# Fitting a nanobody to an SRPBCC family protein

A surface that mixes acidic, basic and nonpolar side chains poses a chemical problem: a binder must cover the greasy patches while compensating the polar groups it strips of water. Here that surface spans helices, strands and loops of an SRPBCC family protein from Actinomycetota, and the binder is a nanobody.

Target sequence: MTRQEASSVVDLPVEHVYARLSAVEEWPRFLTGVRTVRRTSFERFVFTVTGGVDGPGRTRDVEVAVGHHPKEHRIAWHALAGPAFDGELRMAEAGPGHTRVALTLVAEPAGFLAGVSEMVGATSPAAVLDVQRLEELLTTPAG

Starting nanobody: EVQLVESGGGVVQPGGSLRLSCVASRIPFSYTTFAWYRQTPGNQRDWLATITPTGITNYADSVKGRFTVSRDNAKNTVYLQMNSLRPEDTALYYCRDEYLGYWGQGTLVTVSS

Structure prediction before any mutation:
Amino acid sequence: MTRQEASSVVDLPVEHVYARLSAVEEWPRFLTGVRTVRRTSFERFVFTVTGGVDGPGRTRDVEVAVGHHPKEHRIAWHALAGPAFDGELRMAEAGPGHTRVALTLVAEPAGFLAGVSEMVGATSPAAVLDVQRLEELLTTPAG
Amino acid sequence: EVQLVESGGGVVQPGGSLRLSCVASRIPFSYTTFAWYRQTPGNQRDWLATITPTGITNYADSVKGRFTVSRDNAKNTVYLQMNSLRPEDTALYYCRDEYLGYWGQGTLVTVSS
Repeated sequence: MTRQEASSVVDLPVEHVYARLSAVEEWPRFLTGVRTVRRTSFERFVFTVTGGVDGPGRTRDVEVAVGHHPKEHRIAWHALAGPAFDGELRMAEAGPGHTRVALTLVAEPAGFLAGVSEMVGATSPAAVLDVQRLEELLTTPAG
Repeated sequence: EVQLVESGGGVVQPGGSLRLSCVASRIPFSYTTFAWYRQTPGNQRDWLATITPTGITNYADSVKGRFTVSRDNAKNTVYLQMNSLRPEDTALYYCRDEYLGYWGQGTLVTVSS
């Protein structure tokens, strides 16, 4: 298993950033390697992820429990079964009107992280957090 | 602080339709995910449908194909269109913001002949 960390600063207040990132179904737009997210119940979701033991370009479904911690501006999740896919998004003020978004991810290294690196042409699993797409999501009005 | 007010509940015959509304205030509505739940006496609230800021929707299997969630950001309102209602849909219906986790007061739907 590989623990990876990535962070970026976005030009938005922390409450705005947290509100947008609490929409777990929208995470495929900025988490490279997560193709879809579907809610199945209160705080339960199915993520369709790339990679795994079946080779690059293949996908698999991972059932995930997500915890929302709004007072800490923190969202954490873990895979309920199968290969590790656990993580955390944490948001903190980084100056007036600015937020640091930090991702921590623990994932099966032979599957998920390898598939993501191939997909984006990067040599590092830190490419999971697509900062450009994150900023586009957060600065684009909803609807 | 955050206030969610449901309305549109009532009594309807089996096979009928109702449209529920949830008006939200004091929340960044256009950036917030909302969900509908329902509750029968003595039971936990069951998740029914979710709608995200960009309009992504998800439904519980029990209501998929019969219920439709939508939103109007200009009116700070979330809707639940309920079609082909059955007696087992009788419940108190709640909206919830999935940002801070506030609940509305609920609106009662009764499906009976």

All structures and effects on binding are computed, not measured. Each mutant is compared with the working design, the best so far. Numbering runs sequentially along each chain, without an antibody scheme.

## 1. Glu98→Asp

Will Glu98→Asp let the binder engage the target more strongly?

Prediction: No, less strongly. This CDR3 residue keeps its salt bridge to target Arg39 and gains a backbone hydrogen bond with target Ser22, but now lies near target Glu25, where repulsion may hurt. Binder Ile56 also loses contact with that glutamate, and binder Asn58 loses its hydrogen bond to the target backbone.

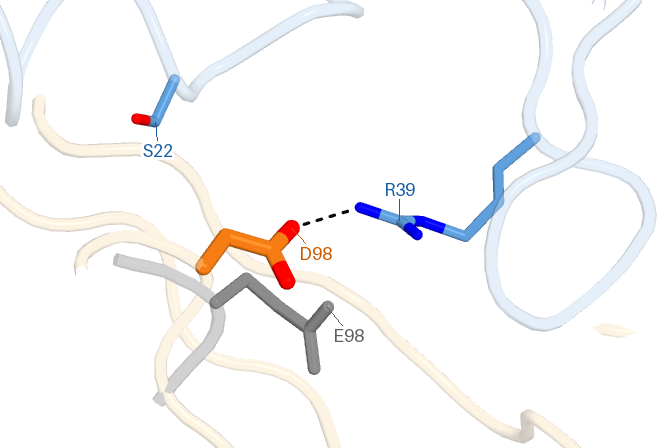
Glu98→Asp, with the old side chain gray, the new one orange, and target Ser22 and Arg39 blue. Dashes in these pictures mark polar contacts in a single prediction; some don't hold up in repeat predictions, and the text doesn't count them.

## 2. Thr50→Ile

Where does Thr50→Ile stand relative to the working design?

Prediction: Far behind. In CDR2, Thr50 touches and hydrogen-bonds to target Arg39. Isoleucine is similarly branched but bulkier and has no hydroxyl, which may explain why the mutant cannot be placed reliably.

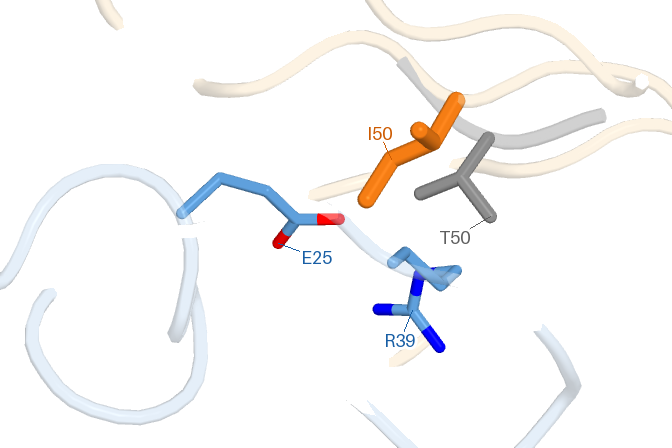
Thr50→Ile beside target Glu25 and Arg39.

## 3. Tyr99→Phe

Is Tyr99→Phe a better binder, a worse one, or equivalent?

Prediction: A much worse binder. Tyr99 in CDR3 rests on target Tyr18 and Ala19 and hydrogen-bonds to target Glu15. Phenylalanine removes only the hydroxyl, yet no convincing complex emerges, suggesting that this polar tip helps seat the loop.

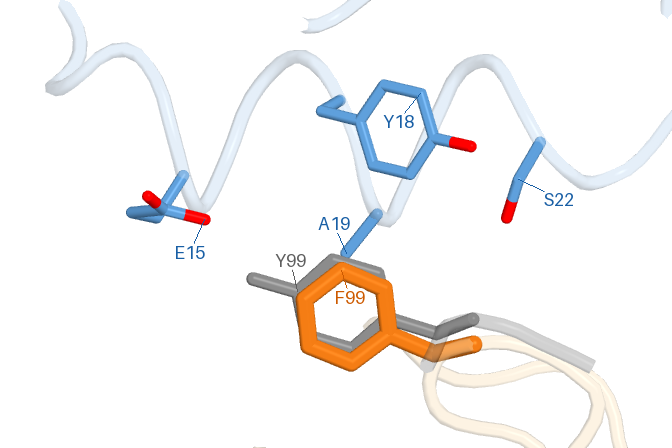
Tyr99→Phe with target Glu15, Tyr18, Ala19 and Ser22.

## 4. Tyr99→Trp

Does Tyr99→Trp improve, impair or maintain binding?

Prediction: Likely impairs. Tryptophan lies against target Glu15, Tyr18 and Ala19, but the hydrogen bond disappears, and binder Leu100 leaves target Pro70. The larger ring may partly offset the missing hydroxyl in a way phenylalanine cannot.

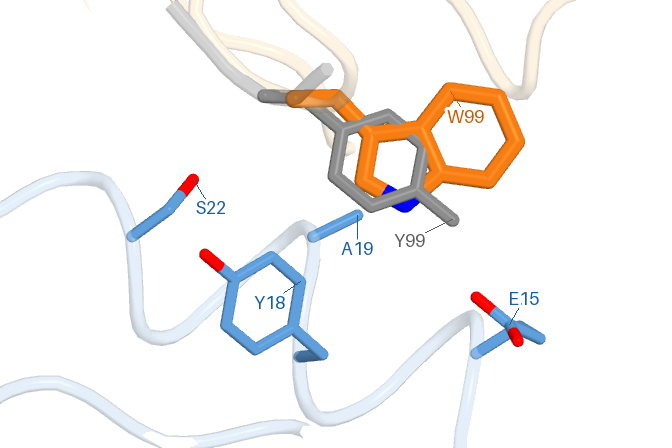
Tyr99→Trp with target Glu15, Tyr18, Ala19 and Ser22.

## 5. Thr50→Asn and Ile56→Glu

Do Thr50→Asn and Ile56→Glu make a better or a worse binder?

Prediction: A far worse binder. The original CDR2 residues meet target Arg39 and Glu25, respectively; the mutant's placement is uncertain. An acid facing that glutamate could be repelled, though either swap may be responsible.

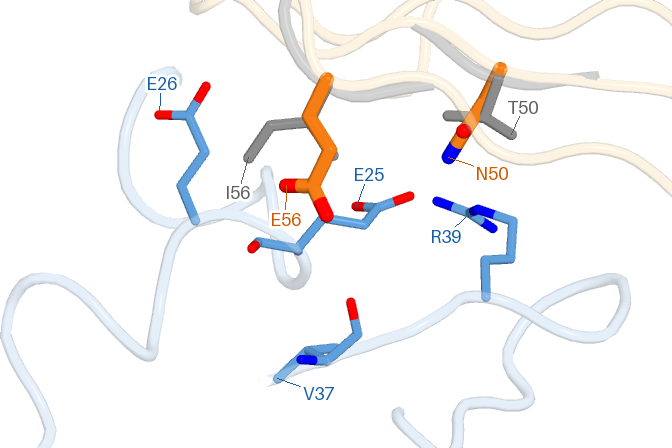
Thr50→Asn and Ile56→Glu, laid onto the earlier design's pose, near target Glu25, Glu26, Val37 and Arg39.

## 6. Arg96→Val

Will Arg96→Val tighten the binder's hold?

Prediction: No, it loosens it. Arg96 in CDR3 leans on target Phe42, whereas valine, probably too short, makes no lasting contact. Binder Glu98 takes up that ring and CDR1 gains contacts, but binder Thr50 and Asn58 lose their hydrogen bonds to target Arg39, and binder Trp47 leaves target Thr40.

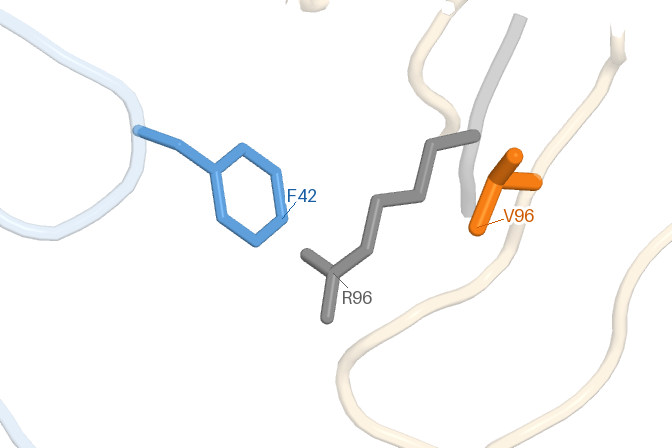
Arg96→Val beside target Phe42.

## 7. Ser30→Phe

Where does Ser30→Phe place against the working design?

Prediction: Behind it. Ser30 in CDR1 only grazes target Ala142, and the mutant has no dependable bound arrangement. The ring may be too bulky, but the contacts do not establish a cause.

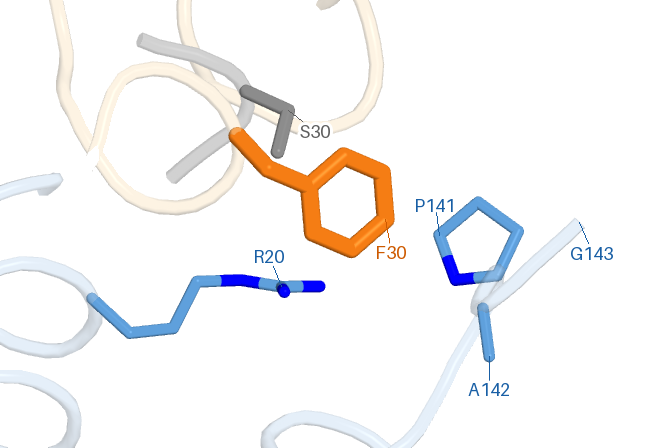
Ser30→Phe near target Arg20, Pro141, Ala142 and Gly143.

## 8. Asn58→Asp

How does Asn58→Asp rate: better, worse or equivalent?

Prediction: Much worse. Asn58 in CDR2 lies against target Arg39 and hydrogen-bonds to its backbone. With aspartate, the docking becomes uncertain. The shape is similar, so the likely costs are the lost amide donor and a negative charge near target Glu25.

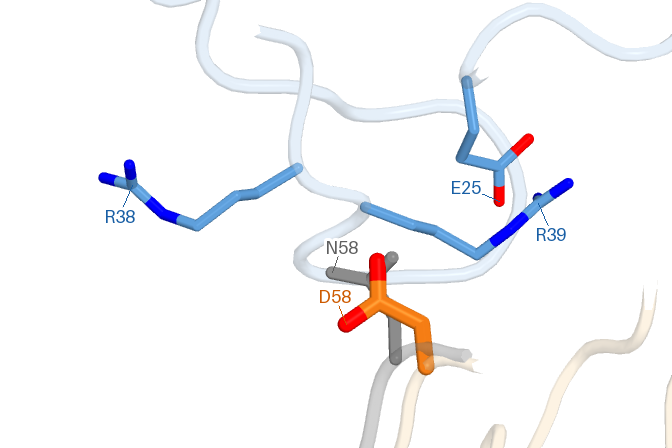
Asn58→Asp with target Glu25, Arg38 and Arg39.

## 9. Thr54→Ser and Asn58→Asp

Should Thr54→Ser with Asn58→Asp improve, impair or maintain binding?

Prediction: Likely impairs it greatly. Thr54 in CDR2 holds target Glu26 through packing and hydrogen bonds; the mutant's contacts are unresolved. Asn58→Asp alone already causes a large drop, so this says little about serine.

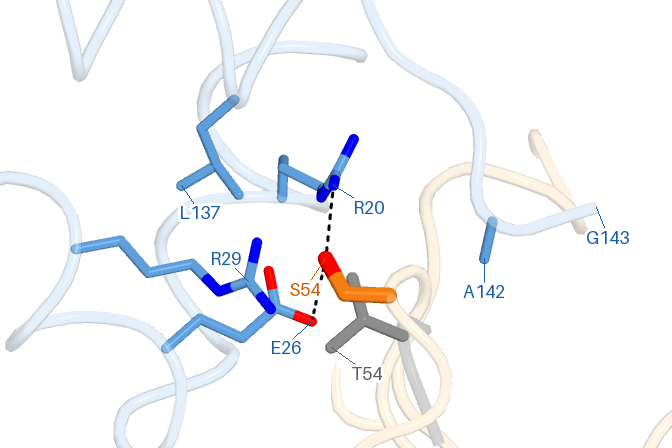
Thr54→Ser near target Arg20, Glu26 and Arg29.

## 10. Thr50→Asn and Pro53→Thr

Do Thr50→Asn and Pro53→Thr turn this into a better or a worse binder?

Prediction: A far worse one. Binder Thr50 hydrogen-bonds to target Arg39, while binder Pro53 skims target Arg20, Ala23, Glu26 and the chain's end. No trustworthy complex results. Altered hydrogen bonding or a looser CDR2 could each contribute.

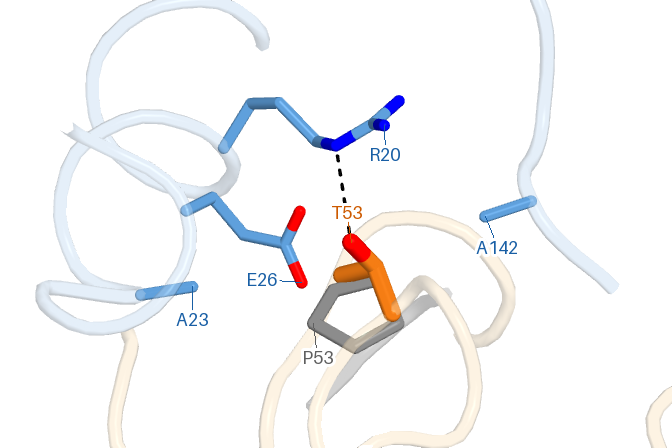
Pro53→Thr with target Arg20, Ala23, Glu26 and Ala142.

## 11. Thr52→Asn and Leu100→Ile

Will Thr52→Asn with Leu100→Ile engage the target more strongly?

Prediction: No, far less strongly. Thr52 in CDR2 nestles among target Ala23, Glu25 and Glu26, hydrogen-bonding to the last, and Leu100 in CDR3 touches target Pro70. The mutant finds no clear seat. Both swaps move a side-chain branch, and either might spoil the fit.

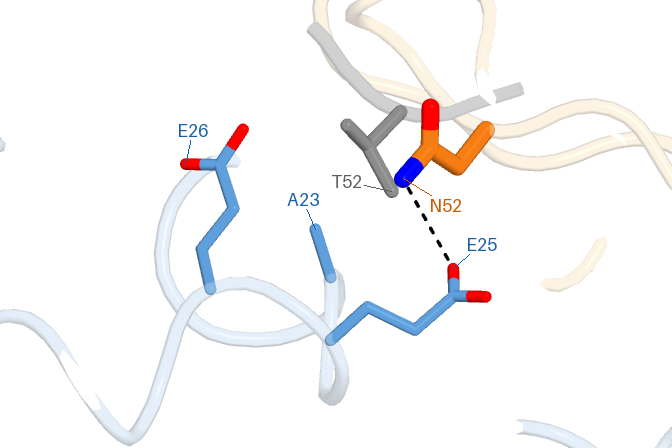
Thr52→Asn among target Ala23, Glu25 and Glu26.

## 12. Thr54→Lys and Arg96→Pro

Where do Thr54→Lys and Arg96→Pro leave the binder?

Prediction: Far behind the working design. The original residues contact target Glu26 and Phe42, respectively, and their replacements cannot be located with confidence. Lysine might be repelled by nearby target arginines, or proline might distort CDR3.

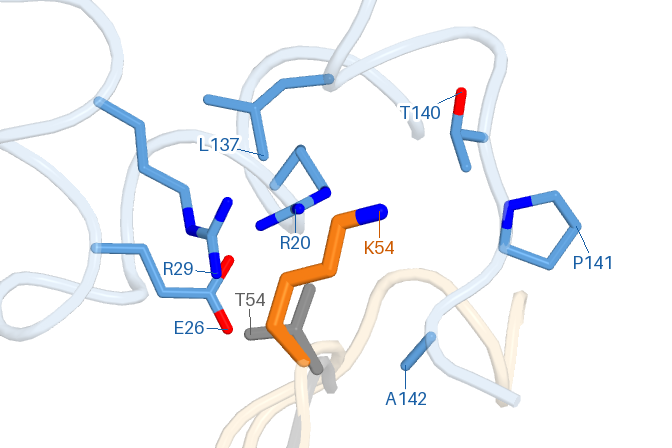
Thr54→Lys near target Arg20, Glu26 and Arg29.

## 13. Pro28→Ile and Thr54→Gly

Is the Pro28→Ile, Thr54→Gly mutant better, worse or equivalent?

Prediction: A better binder. In CDR1, Pro28 hardly reaches target Ala19, whereas isoleucine rests on both that residue and target His16. In CDR2, Gly54 gives up threonine's side-chain contacts with target Glu26 but keeps the backbone hydrogen bond. Added nonpolar contact or a less crowded turn could help; neither swap is tested alone. Both enter the working design.

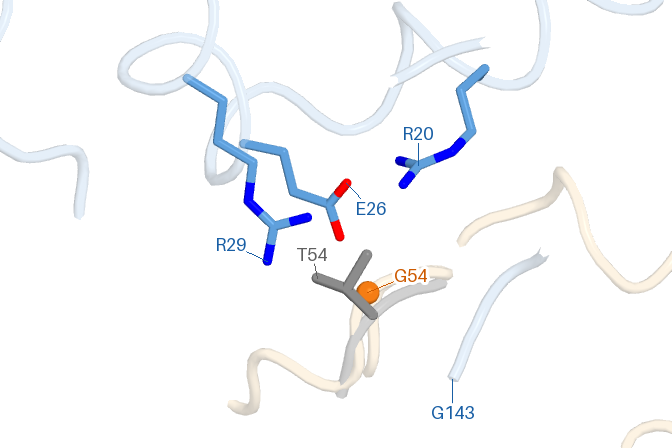
Thr54→Gly with target Arg20, Glu26, Arg29 and Gly143.

## 14. Asn58→Tyr

Would Asn58→Tyr improve, impair or maintain binding?

Prediction: Likely impairs it severely. The swap removes the amide that bonds to the backbone of target Arg39, and no reliable binding geometry remains. A large, rigid ring probably cannot present its polar group in the same place.

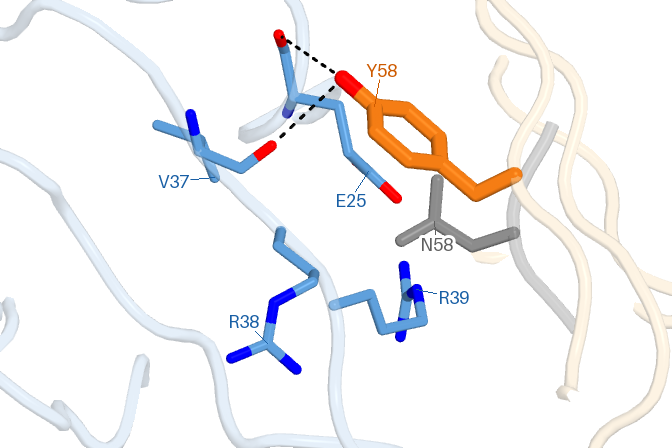
Asn58→Tyr with target Glu25, Val37, Arg38 and Arg39.

## 15. Tyr31→Ser and Gly54→Gln

Do Tyr31→Ser and Gly54→Gln yield a better or a worse binder?

Prediction: A much worse binder. In the working design, Tyr31 of CDR1 covers target Leu12, His16 and Arg20, and binder Gly54 makes its backbone hydrogen bond with target Glu26. The mutant's orientation is unclear. Losing the ring or crowding the turn could each be to blame.

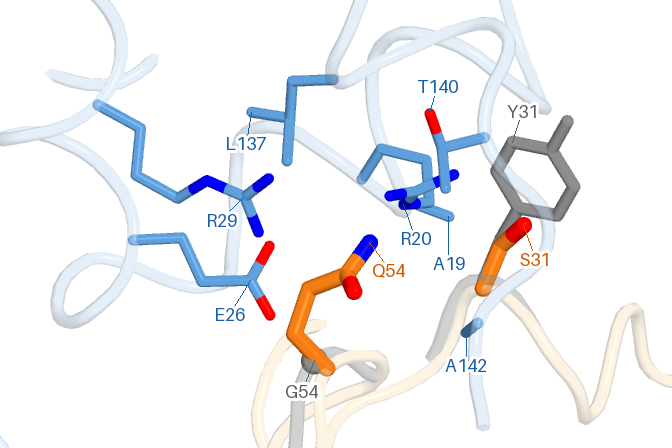
Gly54→Gln and Tyr31→Ser near target Ala19, Arg20, Glu26 and Arg29.

## 16. Asn58→Gln

Will Asn58→Gln let the binder grip more strongly?

Prediction: Yes, far more strongly. Asparagine hydrogen-bonds to the backbone of target Arg39; glutamine bonds to the backbone at both target Val37 and Arg39, and lies against target Glu25 and Arg38. Binder Thr33 also gains contact with target Ala23. The extra methylene plausibly positions the neutral amide better along the strand, without aspartate's charge or tyrosine's bulk. The swap is kept.

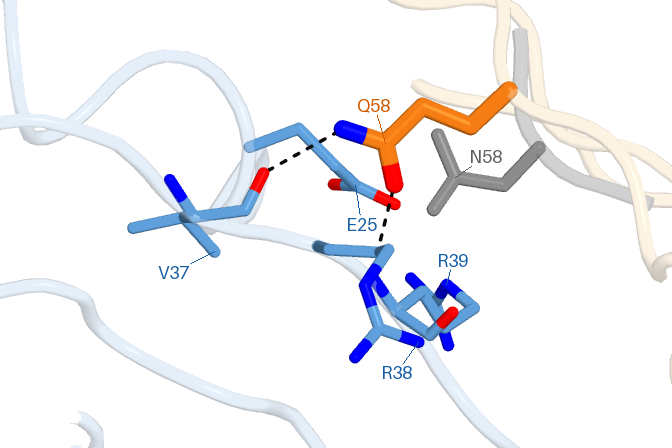
Asn58→Gln with target Glu25, Val37, Arg38 and Arg39.

## What this target wants

The best design carries Pro28→Ile, Thr54→Gly and Asn58→Gln. It is predicted to bind far better than the start, with a confidently modelled interface.

Final nanobody: EVQLVESGGGVVQPGGSLRLSCVASRIIFSYTTFAWYRQTPGNQRDWLATITPGGITQYADSVKGRFTVSRDNAKNTVYLQMNSLRPEDTALYYCRDEYLGYWGQGTLVTVSS

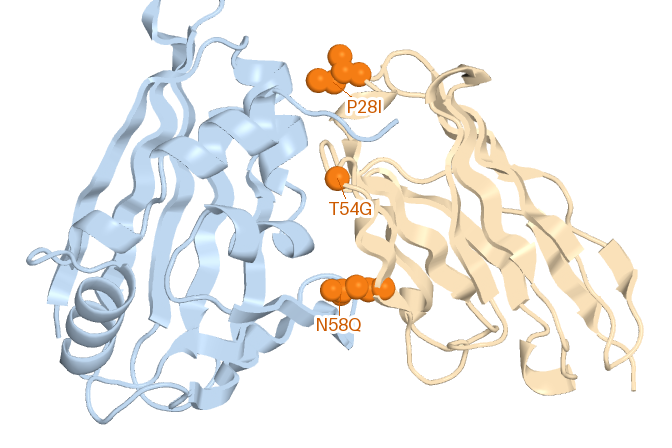
The final complex, with the target pale blue, the binder pale orange and side chains that differ from the start as orange spheres.

The predictions favor precise polar contacts around target Arg39: from the binder, a long neutral amide at 58, a small hydroxyl-bearing residue at 50, and glutamate over aspartate at 98. Framework Trp47 covers the same strand, while binder Tyr37 and the long Arg96 side chain meet target Phe42.

Against the target's helices, they favor binder Ile28 together with Gly54, and tyrosine over the other rings tried at 99, although its hydrogen bond to target Glu15 is absent from the final model. Binder Tyr31, Thr52 and Ile56 look worth keeping, but are changed only in pairs with other swaps.

The predictions discourage an acid or a bulky ring at binder position 58, phenylalanine at 30, shortening Arg96 to valine, and removing the hydroxyls at 50 and 99.